Scientist: How does a nanobody grip a surface where charged, polar and greasy side chains share a patchwork of helices, strands and loops? The target is an Arm DNA-binding domain-containing protein from Aeromonadaceae.

Target: MGSIRSREGKLFFDFHYQMIRCREQTLLKDTKLNRCKLEKIMGEIDGAIRLGRFIYRDYFPNSKRCAQFDQCDVATQQLIASQPESPSLISNMCHRRCKNDPLTPE

Starting nanobody, numbered sequentially: QVQLQESGGGLVAAGGSLRLSCAASGNTSILSDMGWYRQAPGKERELVASISDDGSTDYADSVKGRFTISRDNAKNTVYLAMASLKPEDTAVYYCAAATIFLDEDEPPGELPYDYWGQGTQVTVSS

Modelled complex:
């Protein structure tokens, strides 16, 4: 489960995805209203990760980390569409699945 | 990814009114400020109106008192009510949206919006 934390008066997302710790800084000052907004988004992210449906670029489109996850996330979407029964296992094997995607001609 | 779709443009007589709509779709939870820009032929794109998450608004001097920006957060839609239209208001009107994140790859002084619509033509005839 991720959290919303503060650094130098501004809020950031702090969570794990694909066994990698991710921290994503926002422009939002640490206020009650802003924390409420980001906590709702963090809940969406936590739920999507748990279900194996999280796409990093959908939530952090300007992040330099997107390249790290893009190929694996596309493969996860394709596998979810064809095999919705085991999304969390598929997400956890993203790196291997991207290299061995069964939809890619071999 | 966020997509913006404008509607409500068209031809209107001087003194008339139009209401533009901009619907945001995709992962809209990360959006913050939204606004309207316009570009007349041979001119630079200029801010018309903007609205923040908290409802604070800003207007270009040329449209103050005639145009009203509003936001329906439940529908992720921003509106521009344009009244007392003049031929000088003739332009392509673009919807724009910013996220809550800093884009570290953008140079300083760039427009603060990350997403842009395709534009809708407004033509005000004499």
């Amino acid at each position: 489960m991720g959290s919303i934390r503060s650094r130098e008066g501004k809020l950031f997302f702090d969570f794990h995805y694909q066994m990698i710790r991710c921290r994503e800084q926002t422009l939002l000052k640490d206020t009650k209203l802003n924390r409420c907004k980001l906590e709702k988004i963090m809940g969406e992210i936590d739920g999507a990760i748990r279900l194996g449906r999280f796409i990093y670029r959908d939530y952090f489109p300007n992040s330099k980390r997107c390249a790290q996850f893009d190929q694996c996330d596309v493969a996860t979407q394709q596998l979810i569409a064809s095999q919705p029964e085991s999304p969390s296992l598929i997400s956890n094997m993203c790196h291997r699945r991207c290299k061995n995607d069964p939809l890619t001609p071999e | 990814q966020v997509q913006l779709q404008e509607s409500g443009g068209g031809l209107v007589a001087a003194g008339g009114s139009l209401r533009l709509s901009c619907a945001a779709s995709g992962n809209t939870s990360i959006l913050s400020d939204m606004g309207w820009y316009r570009q007349a032929p041979g001119k630079e794109r200029e801010l018309v109106a903007s609205i923040s998450d908290d409802g604070s608004t800003d207007y270009a001097d040329s449209v103050k008192g005639r145009f009203t920006i509003s936001r329906d957060n439940a529908k992720n839609t921003v509106y521009l009510a344009m009244a007392s239209l003049k031929p000088e208001d003739t332009a392509v009107y673009y919807c724009a949206a910013a996220t809550i994140f800093l884009d570290e790859d953008e140079p300083p002084g760039e427009l603060p919006y990350d997403y842009w619509g395709q534009g809708t033509q407004v033509t005000v005839s004499s």

Colleague: It has to match both shape and chemistry. All the structures and outcomes here are model predictions, untested by experiment. We compare each mutant with the reference, the best design so far.

Scientist: Take the binder's Leu31 to Ser in CDR1, with Phe101 to Lys in CDR3.

Colleague: The starting design has no reliable placement on the target, so neither residue has known partners. The mutant ranks lower and is also unplaced, leaving no contacts to explain why.

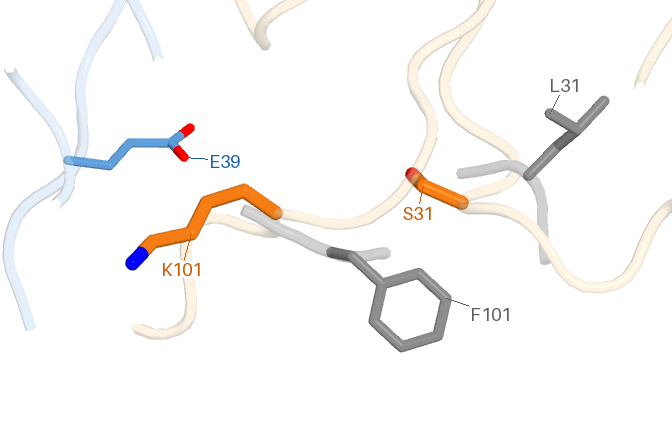
Leu31 to Ser and Phe101 to Lys near target Glu39, with the old binder overlaid on the new pose, old side chains gray, new ones orange and target residues blue. Throughout, dashed lines are the polar contacts of just the one model drawn; only those that persist from model to model count as bonds in the text.

Scientist: What about Phe101 to Met and Leu102 to Trp, both in CDR3?

Colleague: Predicted binding is reduced. Both positions stay hydrophobic, but the pose remains too uncertain to interpret.

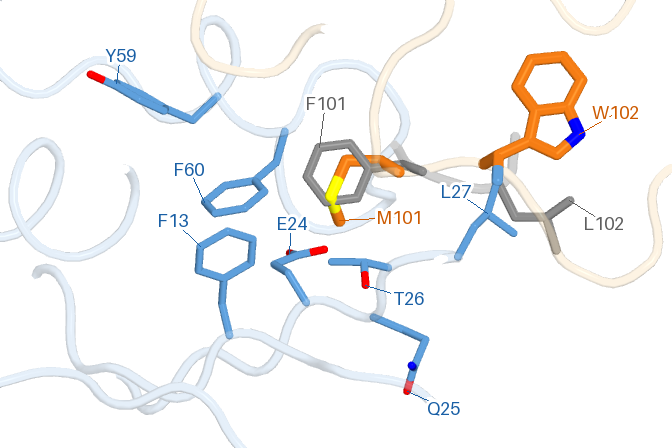
Phe101 to Met and Leu102 to Trp, with target Phe13, Glu24 through Leu27, Tyr59 and Phe60.

Scientist: And Ser52 to Asp in CDR2, with Asp114 to Asn in CDR3?

Colleague: Predicted binding is essentially unchanged. Moving a negative charge between loops yields no dependable pose, and we keep the starting design.

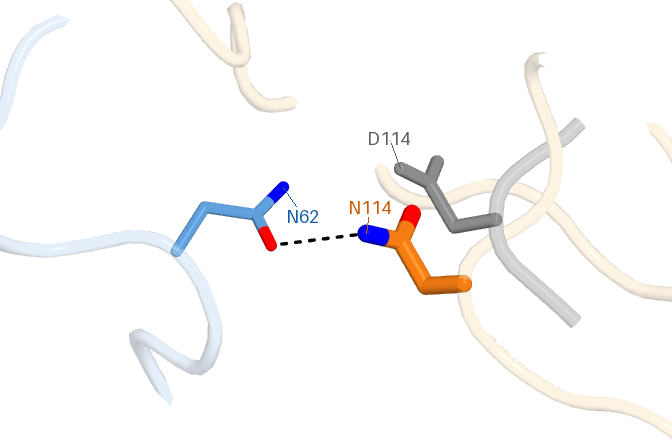
Asp114 to Asn, with target Asn62.

Scientist: Suppose we pair Leu31 to Ile with Tyr115 to Asp in CDR3.

Colleague: That ranks lower. Without a trustworthy interface, I can't tell whether the altered branching or the lost ring matters.

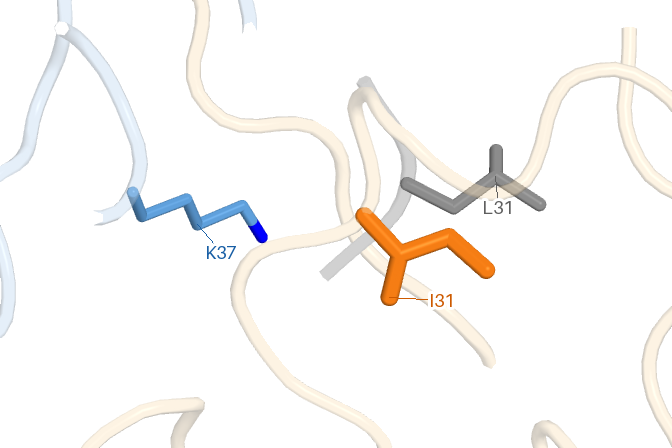
Leu31 to Ile, with target Lys37.

Scientist: How about Glu104 to Val and Tyr115 to Thr, in CDR3?

Colleague: Predicted binding is reduced, and the placement is still too doubtful to offer a reason.

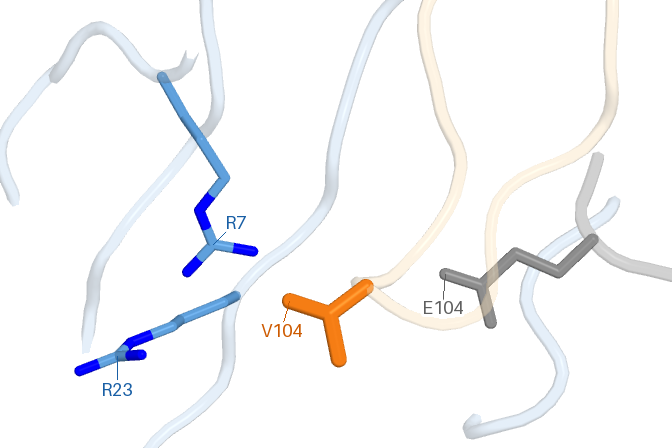
Glu104 to Val near target Arg7 and Arg23, with the old binder overlaid on the new pose.

Scientist: Now Asn27 to Val in CDR1, with Asp114 to Tyr.

Colleague: Predicted binding is greatly improved, making this the reference. A credible pose appears, with Val27 against the target's helical Asp58 and Tyr59, and Tyr114 against its loop residues Pro61 and Asn62. Tyrosine and proline rings offer nonpolar surfaces that plausibly suit the new side chains, though I can't divide the credit.

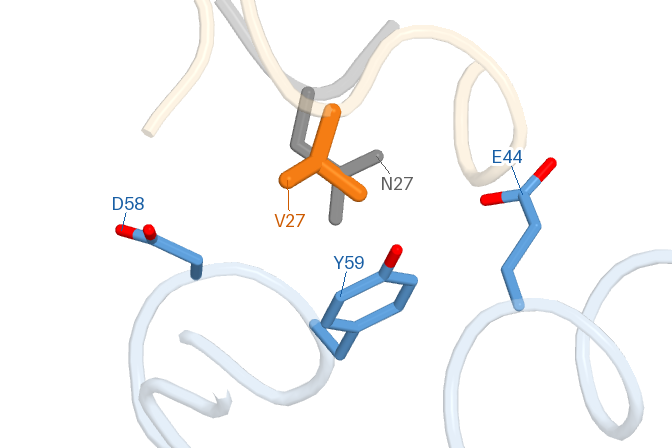
Asn27 to Val, with target Glu44, Asp58 and Tyr59.

Scientist: What do Gly109 to Arg and Tyr115 to Phe do in CDR3?

Colleague: Gly109 has no lasting target contact, and Tyr115 only grazes the target's Pro61. The mutant ranks higher, so both mutations carry forward. Phe115 rests against Pro61, and binder Glu104 now meets target Lys64. Dropping the hydroxyl may let the ring settle onto proline. Arg109 finds no steady partner, but an indirect contribution is possible.

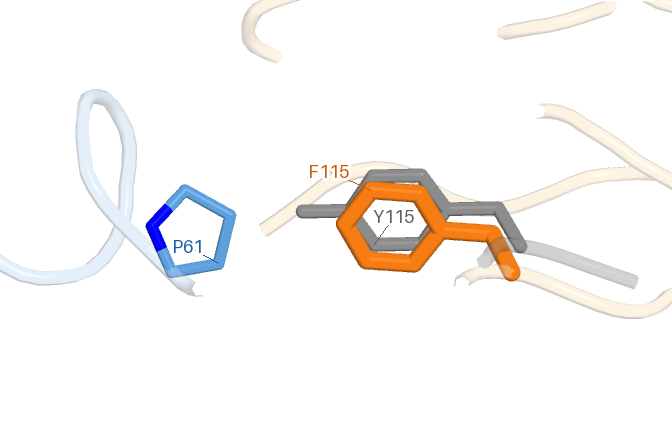
Tyr115 to Phe, with target Pro61.

Scientist: Consider Ile30 to Val in CDR1, with Glu106 to Met in CDR3.

Colleague: Ile30 lies against the target's Tyr59 and Pro61, while Glu106 brushes its Lys64. Predicted binding is reduced. Val30 keeps Tyr59 but loses Pro61, and Met106 holds nothing steadily. Binder Phe101 trades target Asn62 for Tyr59, and binder Leu102 gains a backbone hydrogen bond with target Gln25. Valine may be too short to span both rings, although losing an acid near lysine could also count.

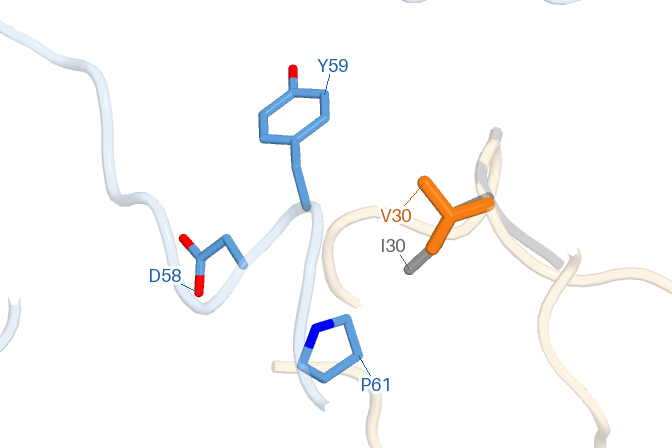
Ile30 to Val, with target Asp58, Tyr59 and Pro61.

Scientist: What happens with Val27 to Asn and Tyr114 to Asn?

Colleague: Val27 sits against target Asp58 and Tyr59. Tyr114 covers target Pro61 and Asn62 and hydrogen-bonds to the Pro61 backbone. This mutant ranks far lower. Asn27 keeps both neighbors and adds a hydrogen bond to the Asp58 backbone, but Asn114 only skims Asn62. Binder Ser29 and Thr99 lose hydrogen bonds to target Glu44 and Asn62, respectively. New polar contacts, including a salt bridge from binder Asp105 to target Lys64, apparently cannot compensate.

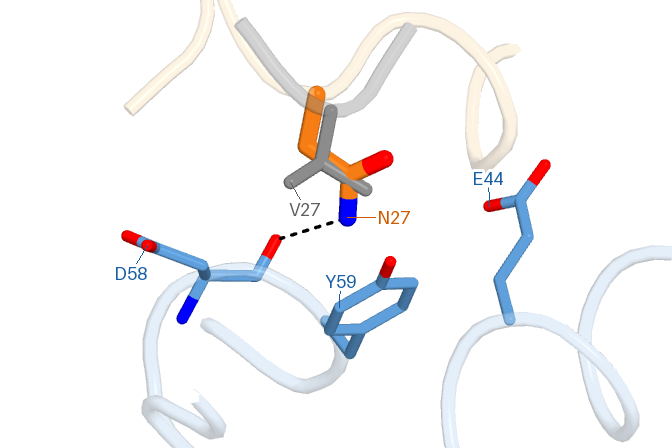
Val27 to Asn, with target Glu44, Asp58 and Tyr59.

Scientist: And Leu31 to Ile alongside Tyr114 to Asp?

Colleague: Leu31 lightly touches target Lys37, and Tyr114 covers Pro61 and Asn62. Predicted binding falls sharply. Ile31 makes the same faint contact, while Asp114 hydrogen-bonds to Asn62 but leaves Pro61. Binder Thr99 and Phe101 lose Asn62, and Glu104 loses Lys64. The missing ring is the likelier cause, since little changes around position 31.

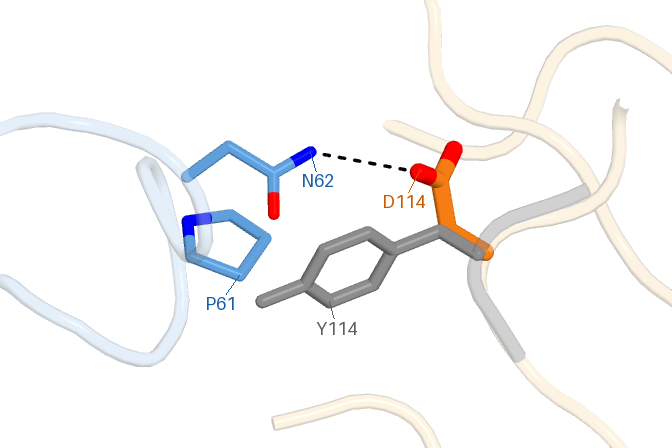
Tyr114 to Asp, with target Pro61 and Asn62.

Scientist: How do Glu104 to Lys and Tyr114 to Ser fare?

Colleague: Glu104 leans on target Lys64, and Tyr114 on that same loop. The pair ranks lower. Lys104 has no stable partner, perhaps through repulsion from Lys64, and Ser114 scarcely reaches Asn62. Binder Ile100 gains target Phe13, but Thr99 and Phe101 again lose Asn62. That loss accompanies each small polar replacement for Tyr114, suggesting the ring supports its neighbors in this reference.

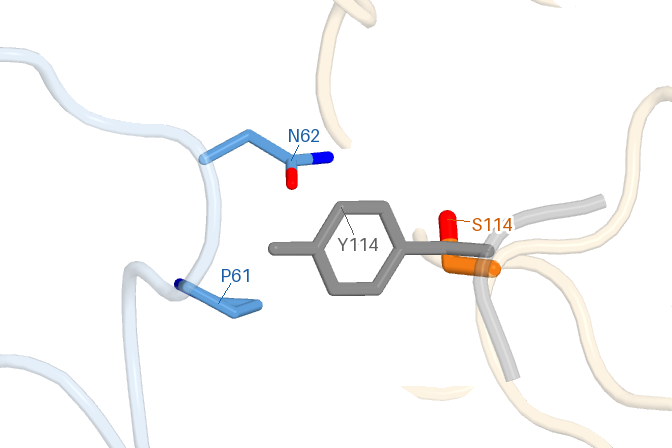
Tyr114 to Ser, with target Pro61 and Asn62.

Scientist: Take Ser29 to Asn in CDR1, with Ile100 to Leu in CDR3.

Colleague: Ser29 touches Ile41 and hydrogen-bonds to Glu44 on a target helix. Ile100 nestles against target Thr26 and Leu28, pairing backbones with Leu27. Predicted binding is greatly reduced. The pose shifts, and neither new residue keeps a steady contact. Serine's small size or isoleucine's branching near the backbone may be needed for the fit.

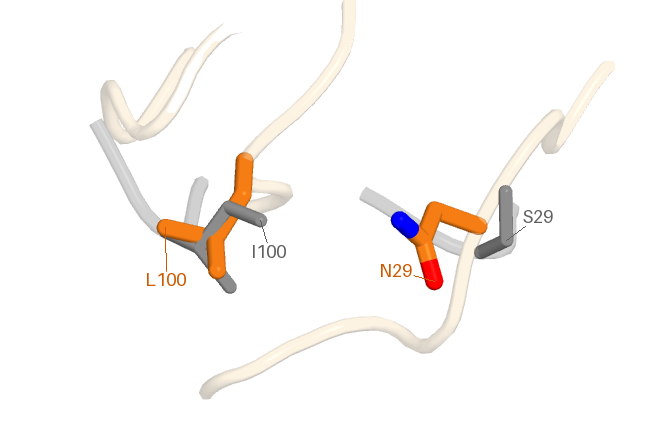
Ser29 to Asn and Ile100 to Leu, with the old binder overlaid on the new pose and no target residue close enough to draw.

Scientist: What about Leu31 to Phe, with Asp105 to Thr in CDR3?

Colleague: Leu31 just grazes target Lys37, and Asp105 has no regular partner. Predicted binding is improved, and this becomes the reference. Phe31 and Ser29 both make backbone hydrogen bonds to Lys37, while Thr105 stays unengaged. Binder Ile100 gains target Phe13, and Phe101 moves from Asn62 to Pro61. Thr99 and Tyr114 give up their hydrogen bonds to that loop. Since Phe31 bonds through its backbone, I infer the loops seat better, though either mutation could be responsible.

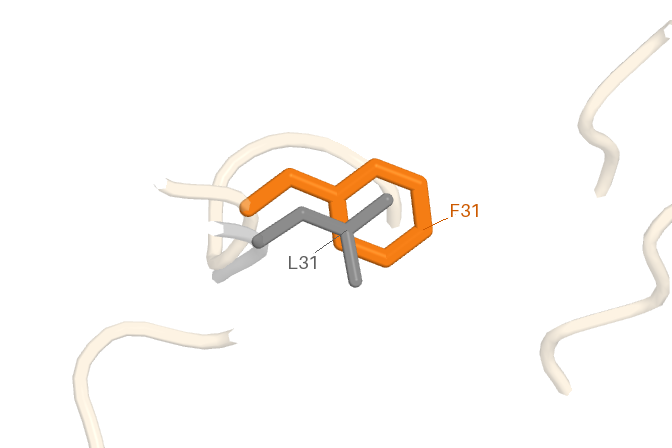
Leu31 to Phe, with no target residue close enough to draw.

Scientist: Suppose we make Phe101 to Trp and Tyr113 to Gln in CDR3.

Colleague: Phe101 fits among the target's Phe13, Thr26, Phe60 and Pro61, and Tyr113 rests on its Pro61 and Asn62. The mutant ranks far lower. It adopts another pose, with neither replacement in steady contact. Tryptophan may be too bulky for that cluster, and glutamine offers proline no ring.

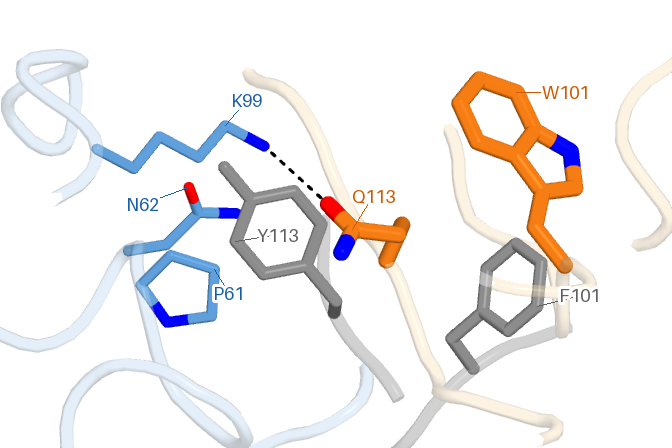
Phe101 to Trp and Tyr113 to Gln near target Pro61, Asn62 and Lys99, with the old binder overlaid on the new pose.

Scientist: And Val27 to Asn with Phe31 to Ile?

Colleague: Val27 contacts target Asp58 and Tyr59, and the Phe31 backbone bonds to target Lys37. Predicted binding drops steeply. Asn27 retains Tyr59 and again bonds to the Asp58 backbone, but Ile31 hardly reaches Lys37. Binder Ser29 loses both its hydrogen bonds, and Ile100 loses Phe13, although Thr99 and Phe101 regain Asn62. Both mutants restoring Asn27 break the bond from Ser29 to target Glu44, so asparagine may unsettle CDR1.

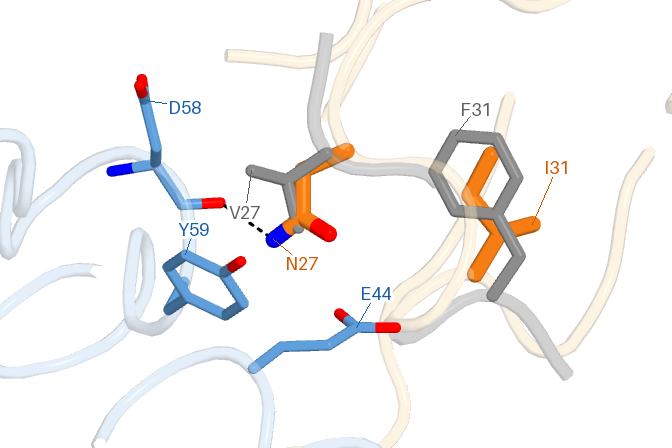
Val27 to Asn and Phe31 to Ile, with target Glu44, Asp58 and Tyr59.

Scientist: What of Ile30 to Thr, with Asp103 to Asn in CDR3?

Colleague: Ile30 bridges the target's Ile41, Tyr59 and Pro61, whereas Asp103 brushes its Asn62. This ranks much lower. The binder sits differently, and neither new residue holds a contact. A shorter, polar side chain probably suits that greasy patch poorly, consistent with the Val30 mutant, though neither mutation is isolated.

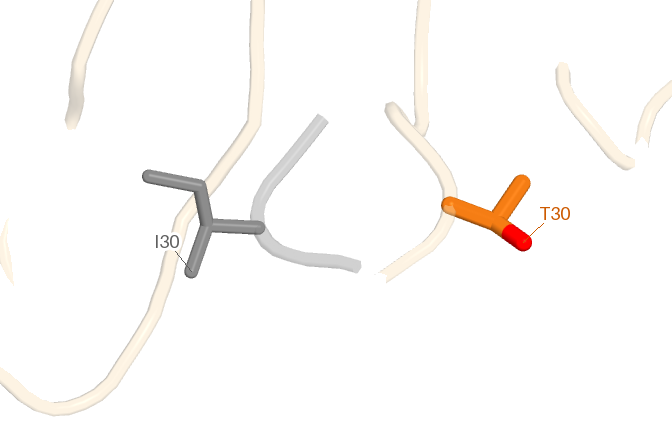
Ile30 to Thr, with the old binder overlaid on the new pose and no target residue close enough to draw.

Scientist: How about Ile100 to Val and Tyr113 to Phe?

Colleague: Ile100 contacts target Phe13, Thr26 and Leu28 and pairs backbones with Leu27. Tyr113 lies on target Pro61 and Asn62. Predicted binding is greatly reduced, and no reliable pose remains. Only a methylene and a hydroxyl are removed, suggesting that at least one position needs a very exact fit.

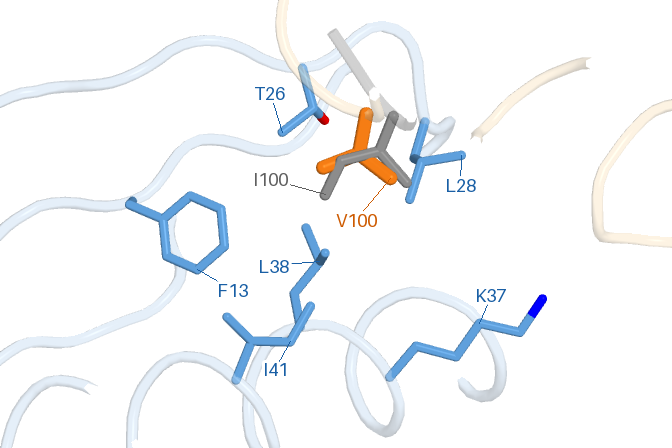
Ile100 to Val, with target Phe13, Thr26, Leu28, Lys37, Leu38 and Ile41.

Scientist: And Phe101 to Val with Tyr113 to Lys?

Colleague: Phe101 occupies the target's cluster around Phe13 and Phe60, and both binder rings touch Pro61. The mutant ranks lower. Its pose changes, leaving both replacements without steady partners, plausibly because neither reproduces a ring's flat surface.

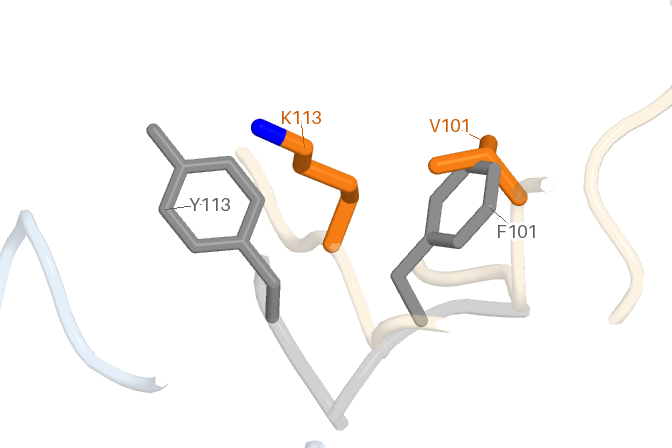
Phe101 to Val and Tyr113 to Lys, with the old binder overlaid on the new pose and no target residue close enough to draw.

Scientist: Which design comes out best overall?

Colleague: The one carrying Asn27 to Val, Leu31 to Phe, Asp105 to Thr, Gly109 to Arg, Asp114 to Tyr and Tyr115 to Phe. It ranks far above the start, with a confidently predicted interface.

Its sequence is: QVQLQESGGGLVAAGGSLRLSCAASGVTSIFSDMGWYRQAPGKERELVASISDDGSTDYADSVKGRFTISRDNAKNTVYLAMASLKPEDTAVYYCAAATIFLDETEPPRELPYYFWGQGTQVTVSS

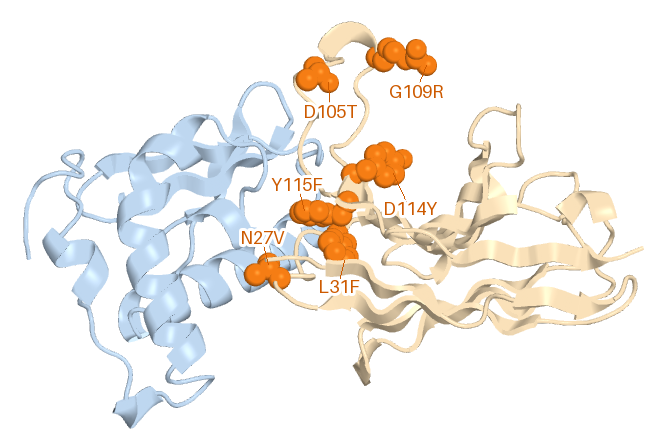
The final complex, with the target pale blue, the binder pale orange and side chains that differ from the start as orange spheres.

Scientist: So what does this target want from a binder?

Colleague: The predictions favor closely fitted hydrophobic and aromatic side chains. In CDR1, Val27 and Ile30 cover the target's Tyr59. In CDR3, Ile100 and Leu102 lie along its stretch from Thr26 to Leu28, while Phe101, Tyr113 and Phe115 surround its Pro61. Tyrosine is also favored at binder position 114, although it is not among the final design's contacts.

Polar links complete the fit. A small Ser29 bonds to target Glu44, and target Lys37 takes backbone hydrogen bonds from Ser29 and Phe31, plus a salt bridge from binder Asp53.

Because the mutations come in pairs, individual preferences remain inferences. Still, the predictions argue against asparagine at binder position 27, shortening Ile30, small polar residues at 114, and even conservative swaps among Ser29, Ile100, Phe101 and Tyr113.